The target was a DUF2493 domain-containing protein from Archaea.

Target sequence: MTEHTGQQTVESFGSQDLNKDGAIINLAIVGSSRFYDFEIFEKIIEEWVDKFGYPDLIIVGGASGVDYMAERWSDANIIPIAVFSEEWSDSTRSLVDRGRAEAPNTLTEKILKGATHILAIPSETSKWTRVIINEANKRKIPIEKHEV

Starting minibinder: SKRERVREYIESFIERNPPILEAIERAAAASPGAAEEVRRLRRAFYESPDYQEFRAGLRALDRQ

Every structure and binding outcome described here was computed, not measured.

## Round 1: I10S, A28Q, R63N

The binder's I10 lay against target Y54, its R63 bonded to target D21 and the A23 backbone, and its A28 had no steady partner. Predicted binding under these mutations was severely impaired, so the starting design remained the incumbent. The variant could not be placed reliably, perhaps because it gave up hydrophobic and polar contacts together.

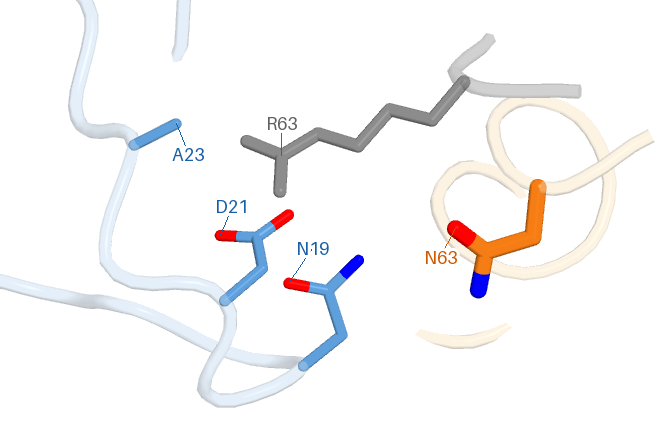
R63N overlaid on the incumbent's pose, with the old side chain gray, the new one orange, and target N19, D21 and A23 blue. Each close-up shows one of several predicted models, with close polar atoms joined by dashes; the description keeps to bonds found in a majority of the models.

## Round 2: R39Y, Y46S, Y51H

Binder R39 grazed target T5, while the two tyrosines shared target I78 and P80, with Y46 also reaching target F13 and I79. What the mutations did, basically, was sharply reduce predicted binding. No convincing complex emerged. Smaller, more polar side chains probably covered this hydrophobic patch poorly.

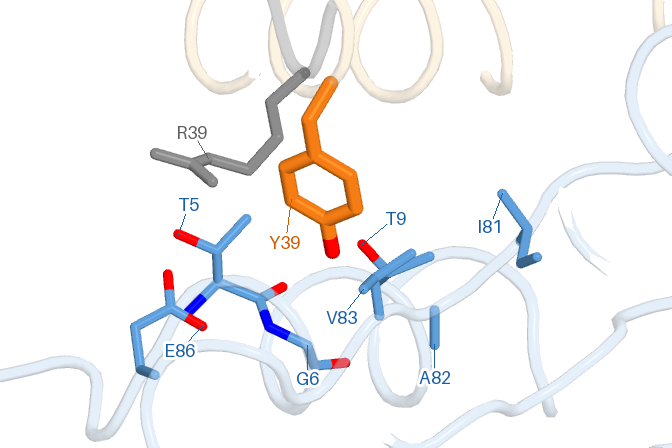
R39Y overlaid on the incumbent's pose, near target T5, T9 and I81.

## Round 3: R3I, Y46E, R63Q

The binder's R3 and R63 formed salt bridges with target D50 and D21, respectively, and its Y46 covered the hydrophobic patch. This variant, as modelled, may well have bound far less tightly than the incumbent. Its position was uncertain, but removing both bridges while bringing a carboxylate to a greasy surface was plausibly costly.

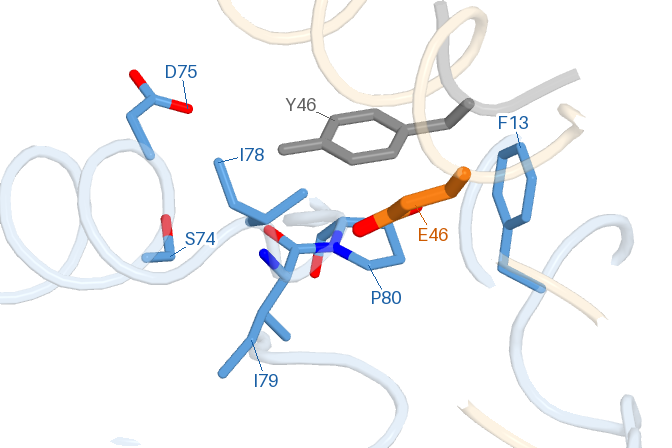
Y46E overlaid on the incumbent's pose, beside target F13, I78, I79 and P80.

## Round 4: R3E, R59V, R63Q

All three binder arginines paired with target aspartates: R3 with D50, R59 with D17, D21 and D56, and R63 with D21. In the presence of these mutations, predicted binding appeared greatly diminished. There was no dependable pose to inspect, though so large a shift toward negative charge likely suited the acidic surface badly.

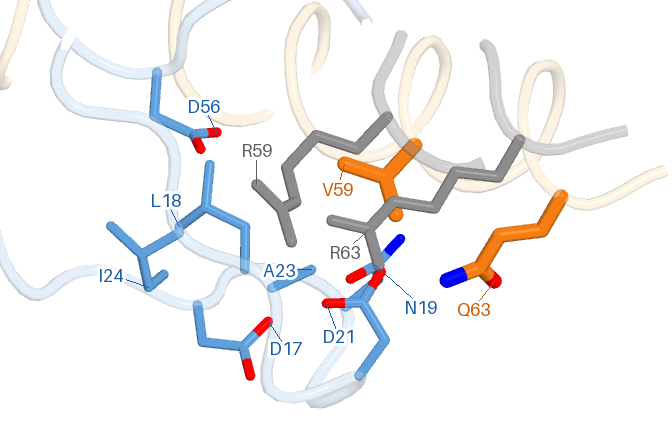
R59V and R63Q overlaid on the incumbent's pose, near target D17, D21 and D56.

## Round 5: I10E, R42L, R59Q

Binder I10 touched target Y54, binder R42 paired with target D75, and binder R59 sat among the aspartates. The binder bearing these mutations was predicted to stick far worse than the incumbent. It found no clear placement. Added negative charge may again have hurt, as may the loss of isoleucine's packing.

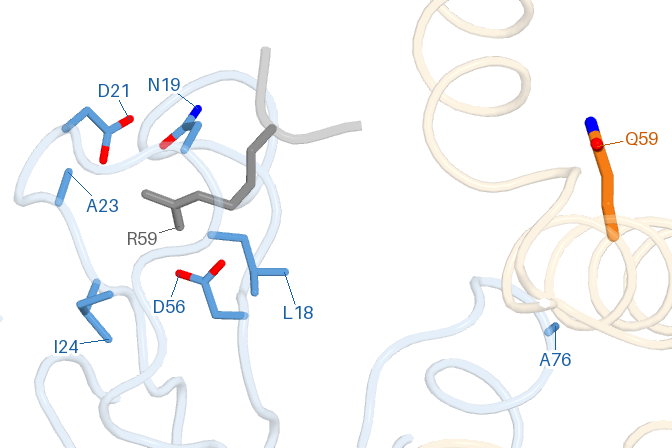
R59Q overlaid on the incumbent's pose, near target N19, D21 and D56.

## Round 6: I24L, R42H, D62F

The binder's I24 made no lasting contact, its R42 bridged to target D75, and its D62 nestled against target G53 and Y54, hydrogen-bonding to the latter's backbone. Predicted affinity after these mutations: greatly reduced. No trustworthy arrangement was found. Phenylalanine's ring cannot replace that hydrogen bond and may have been too bulky so near the target's backbone.

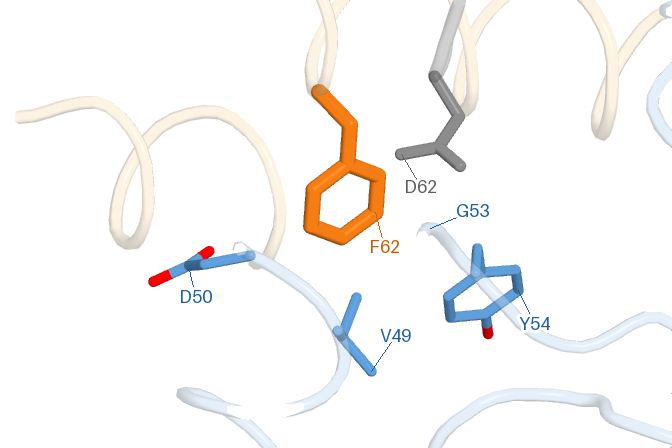
D62F with target V49, D50, G53 and Y54.

## Round 7: I24Y, A28Q, R55L

Binder I24 and A28 had no regular partners, whereas R55 leaned on target L18 and hydrogen-bonded to the target's P55 backbone. Modelled binding under this trio was heavily impaired. The binder's placement was unresolved. Leucine's side chain cannot donate a hydrogen bond, a possible cause, although the other mutations might have disturbed the binder's own fold.

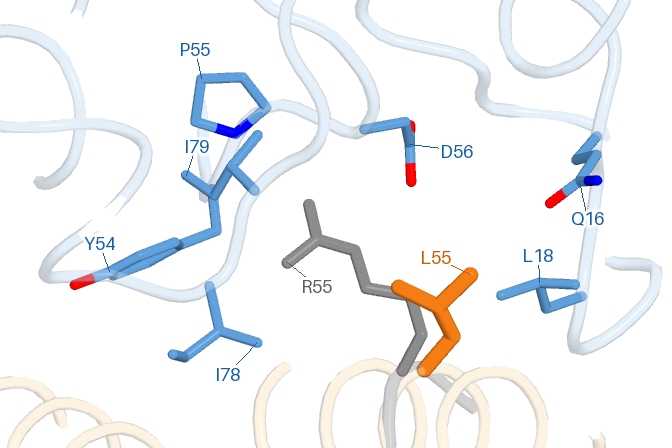
R55L overlaid on the incumbent's pose, near target L18, P55 and D56.

## Round 8: I10S, Y46W, R59E

In the starting design, still the incumbent, I10 met target Y54, Y46 covered the hydrophobic patch, and R59 engaged the target's aspartates. In essence, these mutations cut predicted binding drastically.

The binder shifted. Its S10 only brushed target Y54 and N77, its W46 lay on target T9, F13, P80 and I81, and its E59 rested on target K20. The larger ring had left target I78 and I79, suggesting a poorer fit, and the aspartates may have repelled the glutamate.

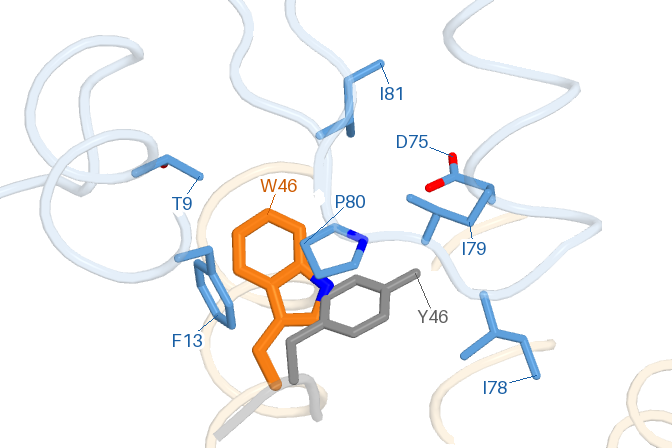
Y46W with target T9, F13, I78, P80 and I81.

## Round 9: R39F, A56L

Binder R39 and A56 only skimmed the target, at T5 and L18 respectively. Going by the prediction, this variant may well have bound more tightly than the incumbent, and it took over.

The new F39 settled against target T5 and Q8, and L56 against target L18 and N19. Binder R55 gained hydrogen bonds to target Q16 and the D56 backbone, although binder Y46 let go of target I78 and I79. Turning glancing contacts into nonpolar packing probably helped, but neither mutation was tested alone.

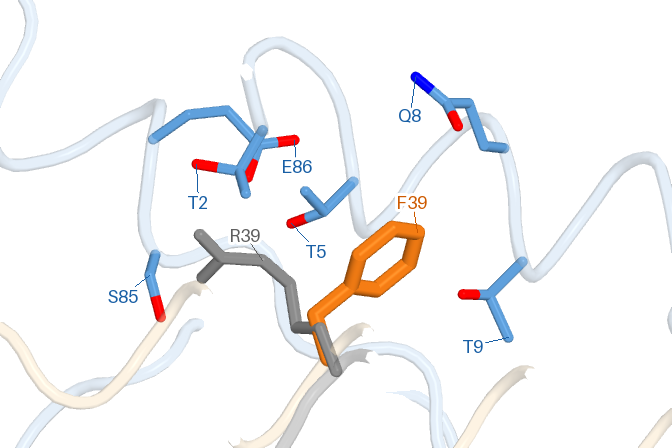
R39F with target T5, Q8 and T9.

## Round 10: I24L, F39R

Binder I24 now grazed target D75, and binder F39 rested on target T5 and Q8. With these mutations present, computed binding appeared much diminished, and neither was kept. L24 had no steady partner, and the restored arginine packed against target T5 but not Q8. That suggested the ring mattered, though I24L, also part of round 6, could have shared the blame.

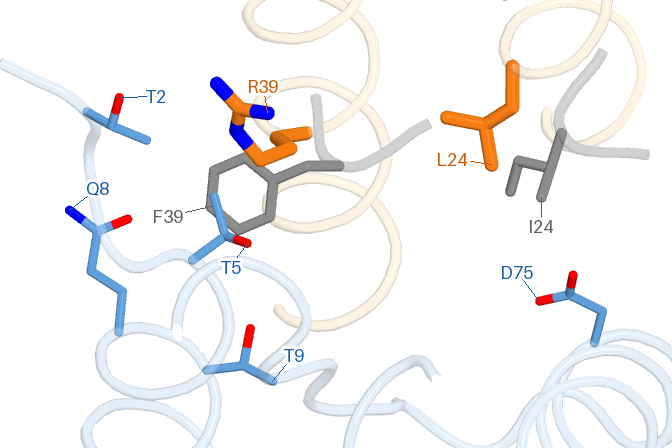
F39R and I24L with target T5, Q8 and D75.

## Round 11: E36R, F54Q, R59M

The binder's E36 hydrogen-bonded to target T2, its F54 pressed on target I78, and its R59 still bridged the aspartates. The binder carrying these mutations was expected to stick much worse than the incumbent. With no credible pose, the cause stayed open. A polar residue at position 54 might have weakened both the interface and the packing between binder helices.

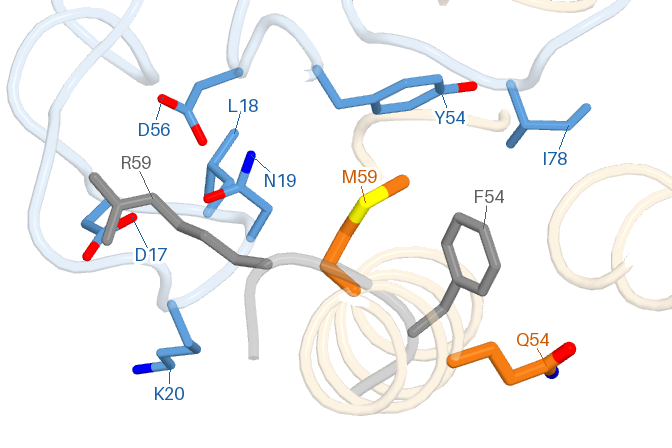
R59M and F54Q with target D17, N19, D56 and I78.

## Round 12: Y46F, E47S, R59N

Binder Y46 lay on target F13 and P80 and hydrogen-bonded to the I81 backbone. Binder E47 brushed target F13, and binder R59 held salt bridges to target D17, D21 and D56. Predicted affinity after these mutations: improved. All three were carried forward.

The pose moved. F46 covered target F13, I78, I79 and P80, S47 skimmed target F13 and Q16, and N59 touched target N19. Binder K2 gained a salt bridge to target D50, while binder V6 and I10 left target Y54. Dropping the hydroxyl may have let the ring sit better on the patch, though the credit cannot be divided. R59's salt bridges were evidently dispensable in this combination.

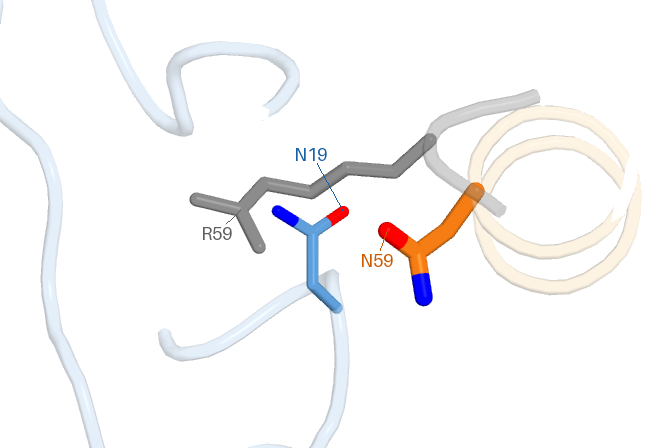
R59N beside target N19, with the old binder laid onto the new pose.

## Round 13: R43L, D62N, R63K

The binder's R43 lay on target F13, its D62 touched target Y54 close to the like-charged D50, and its R63 now lacked a steady partner. Predicted binding under these mutations was roughly preserved, and the incumbent stayed.

L43 kept the F13 contact, K63 remained free, and N62 packed against target V49 and Y54, hydrogen-bonding to the V49 backbone. The contacts did not explain why easing the apparent repulsion brought no gain.

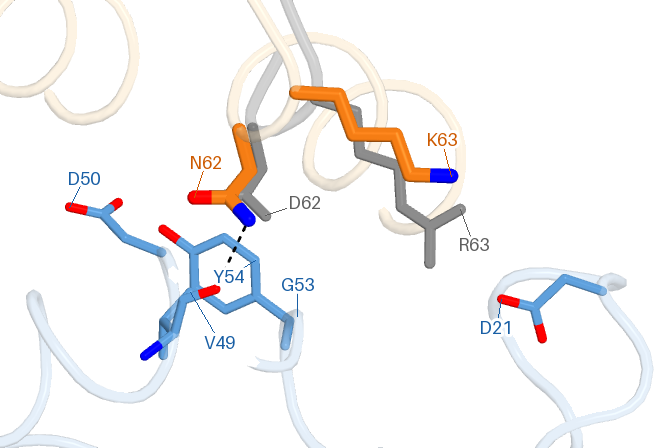
D62N and R63K with target D21, V49, D50 and Y54.

## Round 14: F39M, R43E, R55F

Binder F39 met target Q8 and T9, and binder R43 met target F13. Binder R55 lay along target L18, hydrogen-bonding to N19 and the backbone of Y54 and P55. What these mutations did, basically, was slash predicted binding.

In a shifted pose, M39 made only faint contacts, E43 still touched target F13, and F55 rested on target L18 and D56 without the hydrogen bonds. As in round 7, losing that arginine's donors was a plausible cause, here alongside looser packing at position 39.

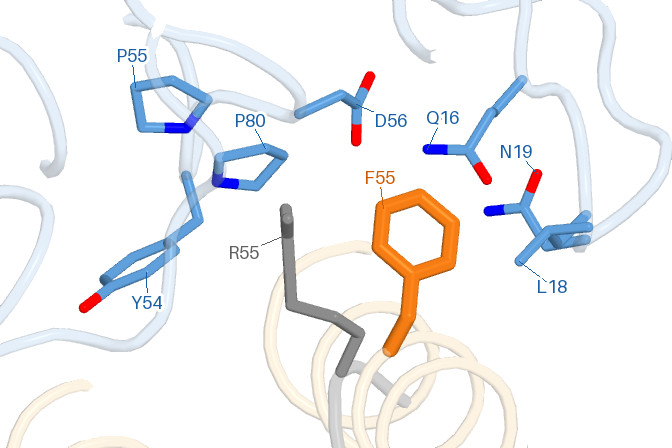
R55F with target L18, N19, Y54, P55 and D56.

## Round 15: F13V, R43W, L56D

The binder's own F13 touched target I78, its R43 touched target F13, and its L56 touched target K20. As computed, this variant may well have bound far less tightly than the incumbent.

V13 still reached target I78, and W43 spread over target Q8, S12 and F13, but the new aspartate scarcely met target K20. The binder shifted, separating its K2 from target D50 and its F39 from target Q8. Tryptophan may have crowded out F39, while aspartate apparently could not replace leucine's packing.

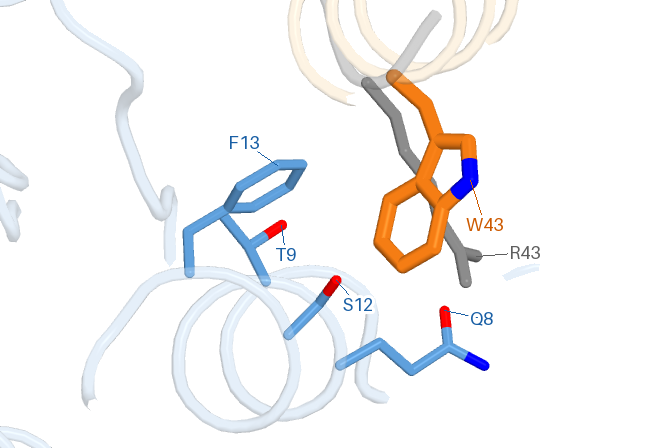
R43W near target Q8, S12 and F13, with the old binder laid onto the new pose.

## Round 16: E8R, P18K, R42K

Binder E8 and P18 had no consistent target contact, and R42 only grazed target F13 and I81. In the presence of these mutations, predicted binding appeared enhanced, making this the new incumbent.

R8 and K18 found no steady partners, K42 merely brushed target F13, and binder I10 and F54 lost contact with target I78. None of this explained the gain. Extra positive charge might have complemented the target's acidic residues from a distance, or replacing proline might have altered the first helix.

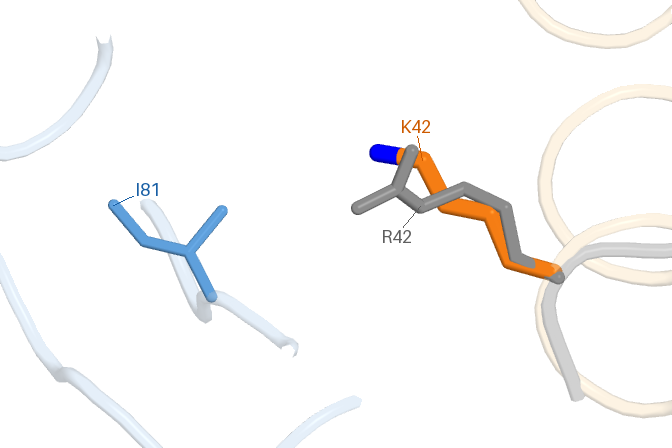
R42K with target I81.

## Round 17: R16A, R43L, D62N

The binder's R16 had no stable partner, its R43 skimmed target S12 and F13, and its D62 lay on target Y54 near D50. The binder bearing these mutations was predicted to stick about as well as the incumbent, which was retained.

L43 packed against target F13, and N62 hydrogen-bonded to the target's V49 backbone. Binder R63, however, lost its bonds to the backbone of target V49 and D50, so gains and losses may have cancelled.

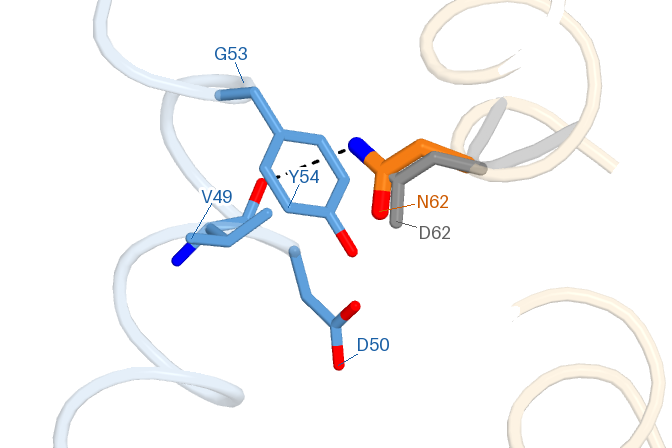
D62N with target V49, D50, G53 and Y54.

## The resulting design

The best design came from round 16 and carried E8R, P18K, R39F, R42K, Y46F, E47S, A56L and R59N. It was predicted to bind far better than the start, with a confidently modelled interface.

Final sequence: SKRERVRRYIESFIERNKPILEAIERAAAASPGAAEEVFRLKRAFFSSPDYQEFRLGLNALDRQ

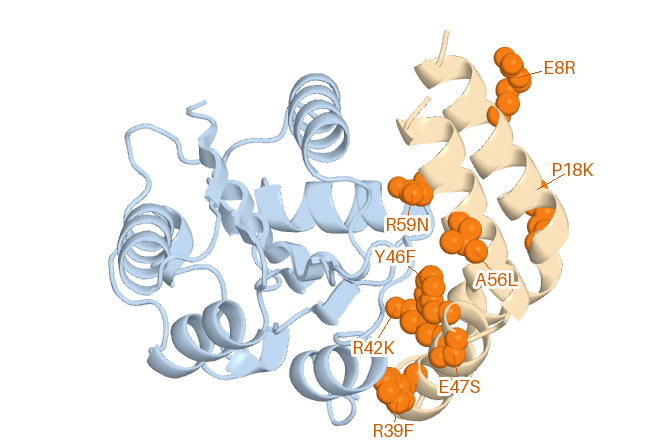
The whole final complex, with the target pale blue, the binder pale orange, and side chains that differ from the start as orange spheres.

## What this target wants

Because mutations always came in groups, preferences at single positions are inferences. The predictions favored hydrophobic cover for target F13, I78, I79 and P80. Phenylalanine at binder position 46 spanned that patch, with binder F13, I14, F45 and Y51 gathered around I78. At the edges, they favored phenylalanine at binder position 39, against target Q8 and S12, and leucine at 56, against target K20.

Among polar contacts, they favored arginine at binder position 55, bonding to target N19 and the Y54 and P55 backbone, and positive residues at 2 and 3 near target E46 and D50. Binder L58 and D62 rested on target Y54, and binder R63 bonded to the nearby backbone. Asparagine served at binder position 59 and was tolerated at 62.

The predictions disfavored combinations that made the binder markedly more negative, put serine, glutamate or tryptophan at 46, placed a hydrophobic residue at 55 or phenylalanine at 62, or swapped the packing residues at 10, 54 or 56 for polar ones.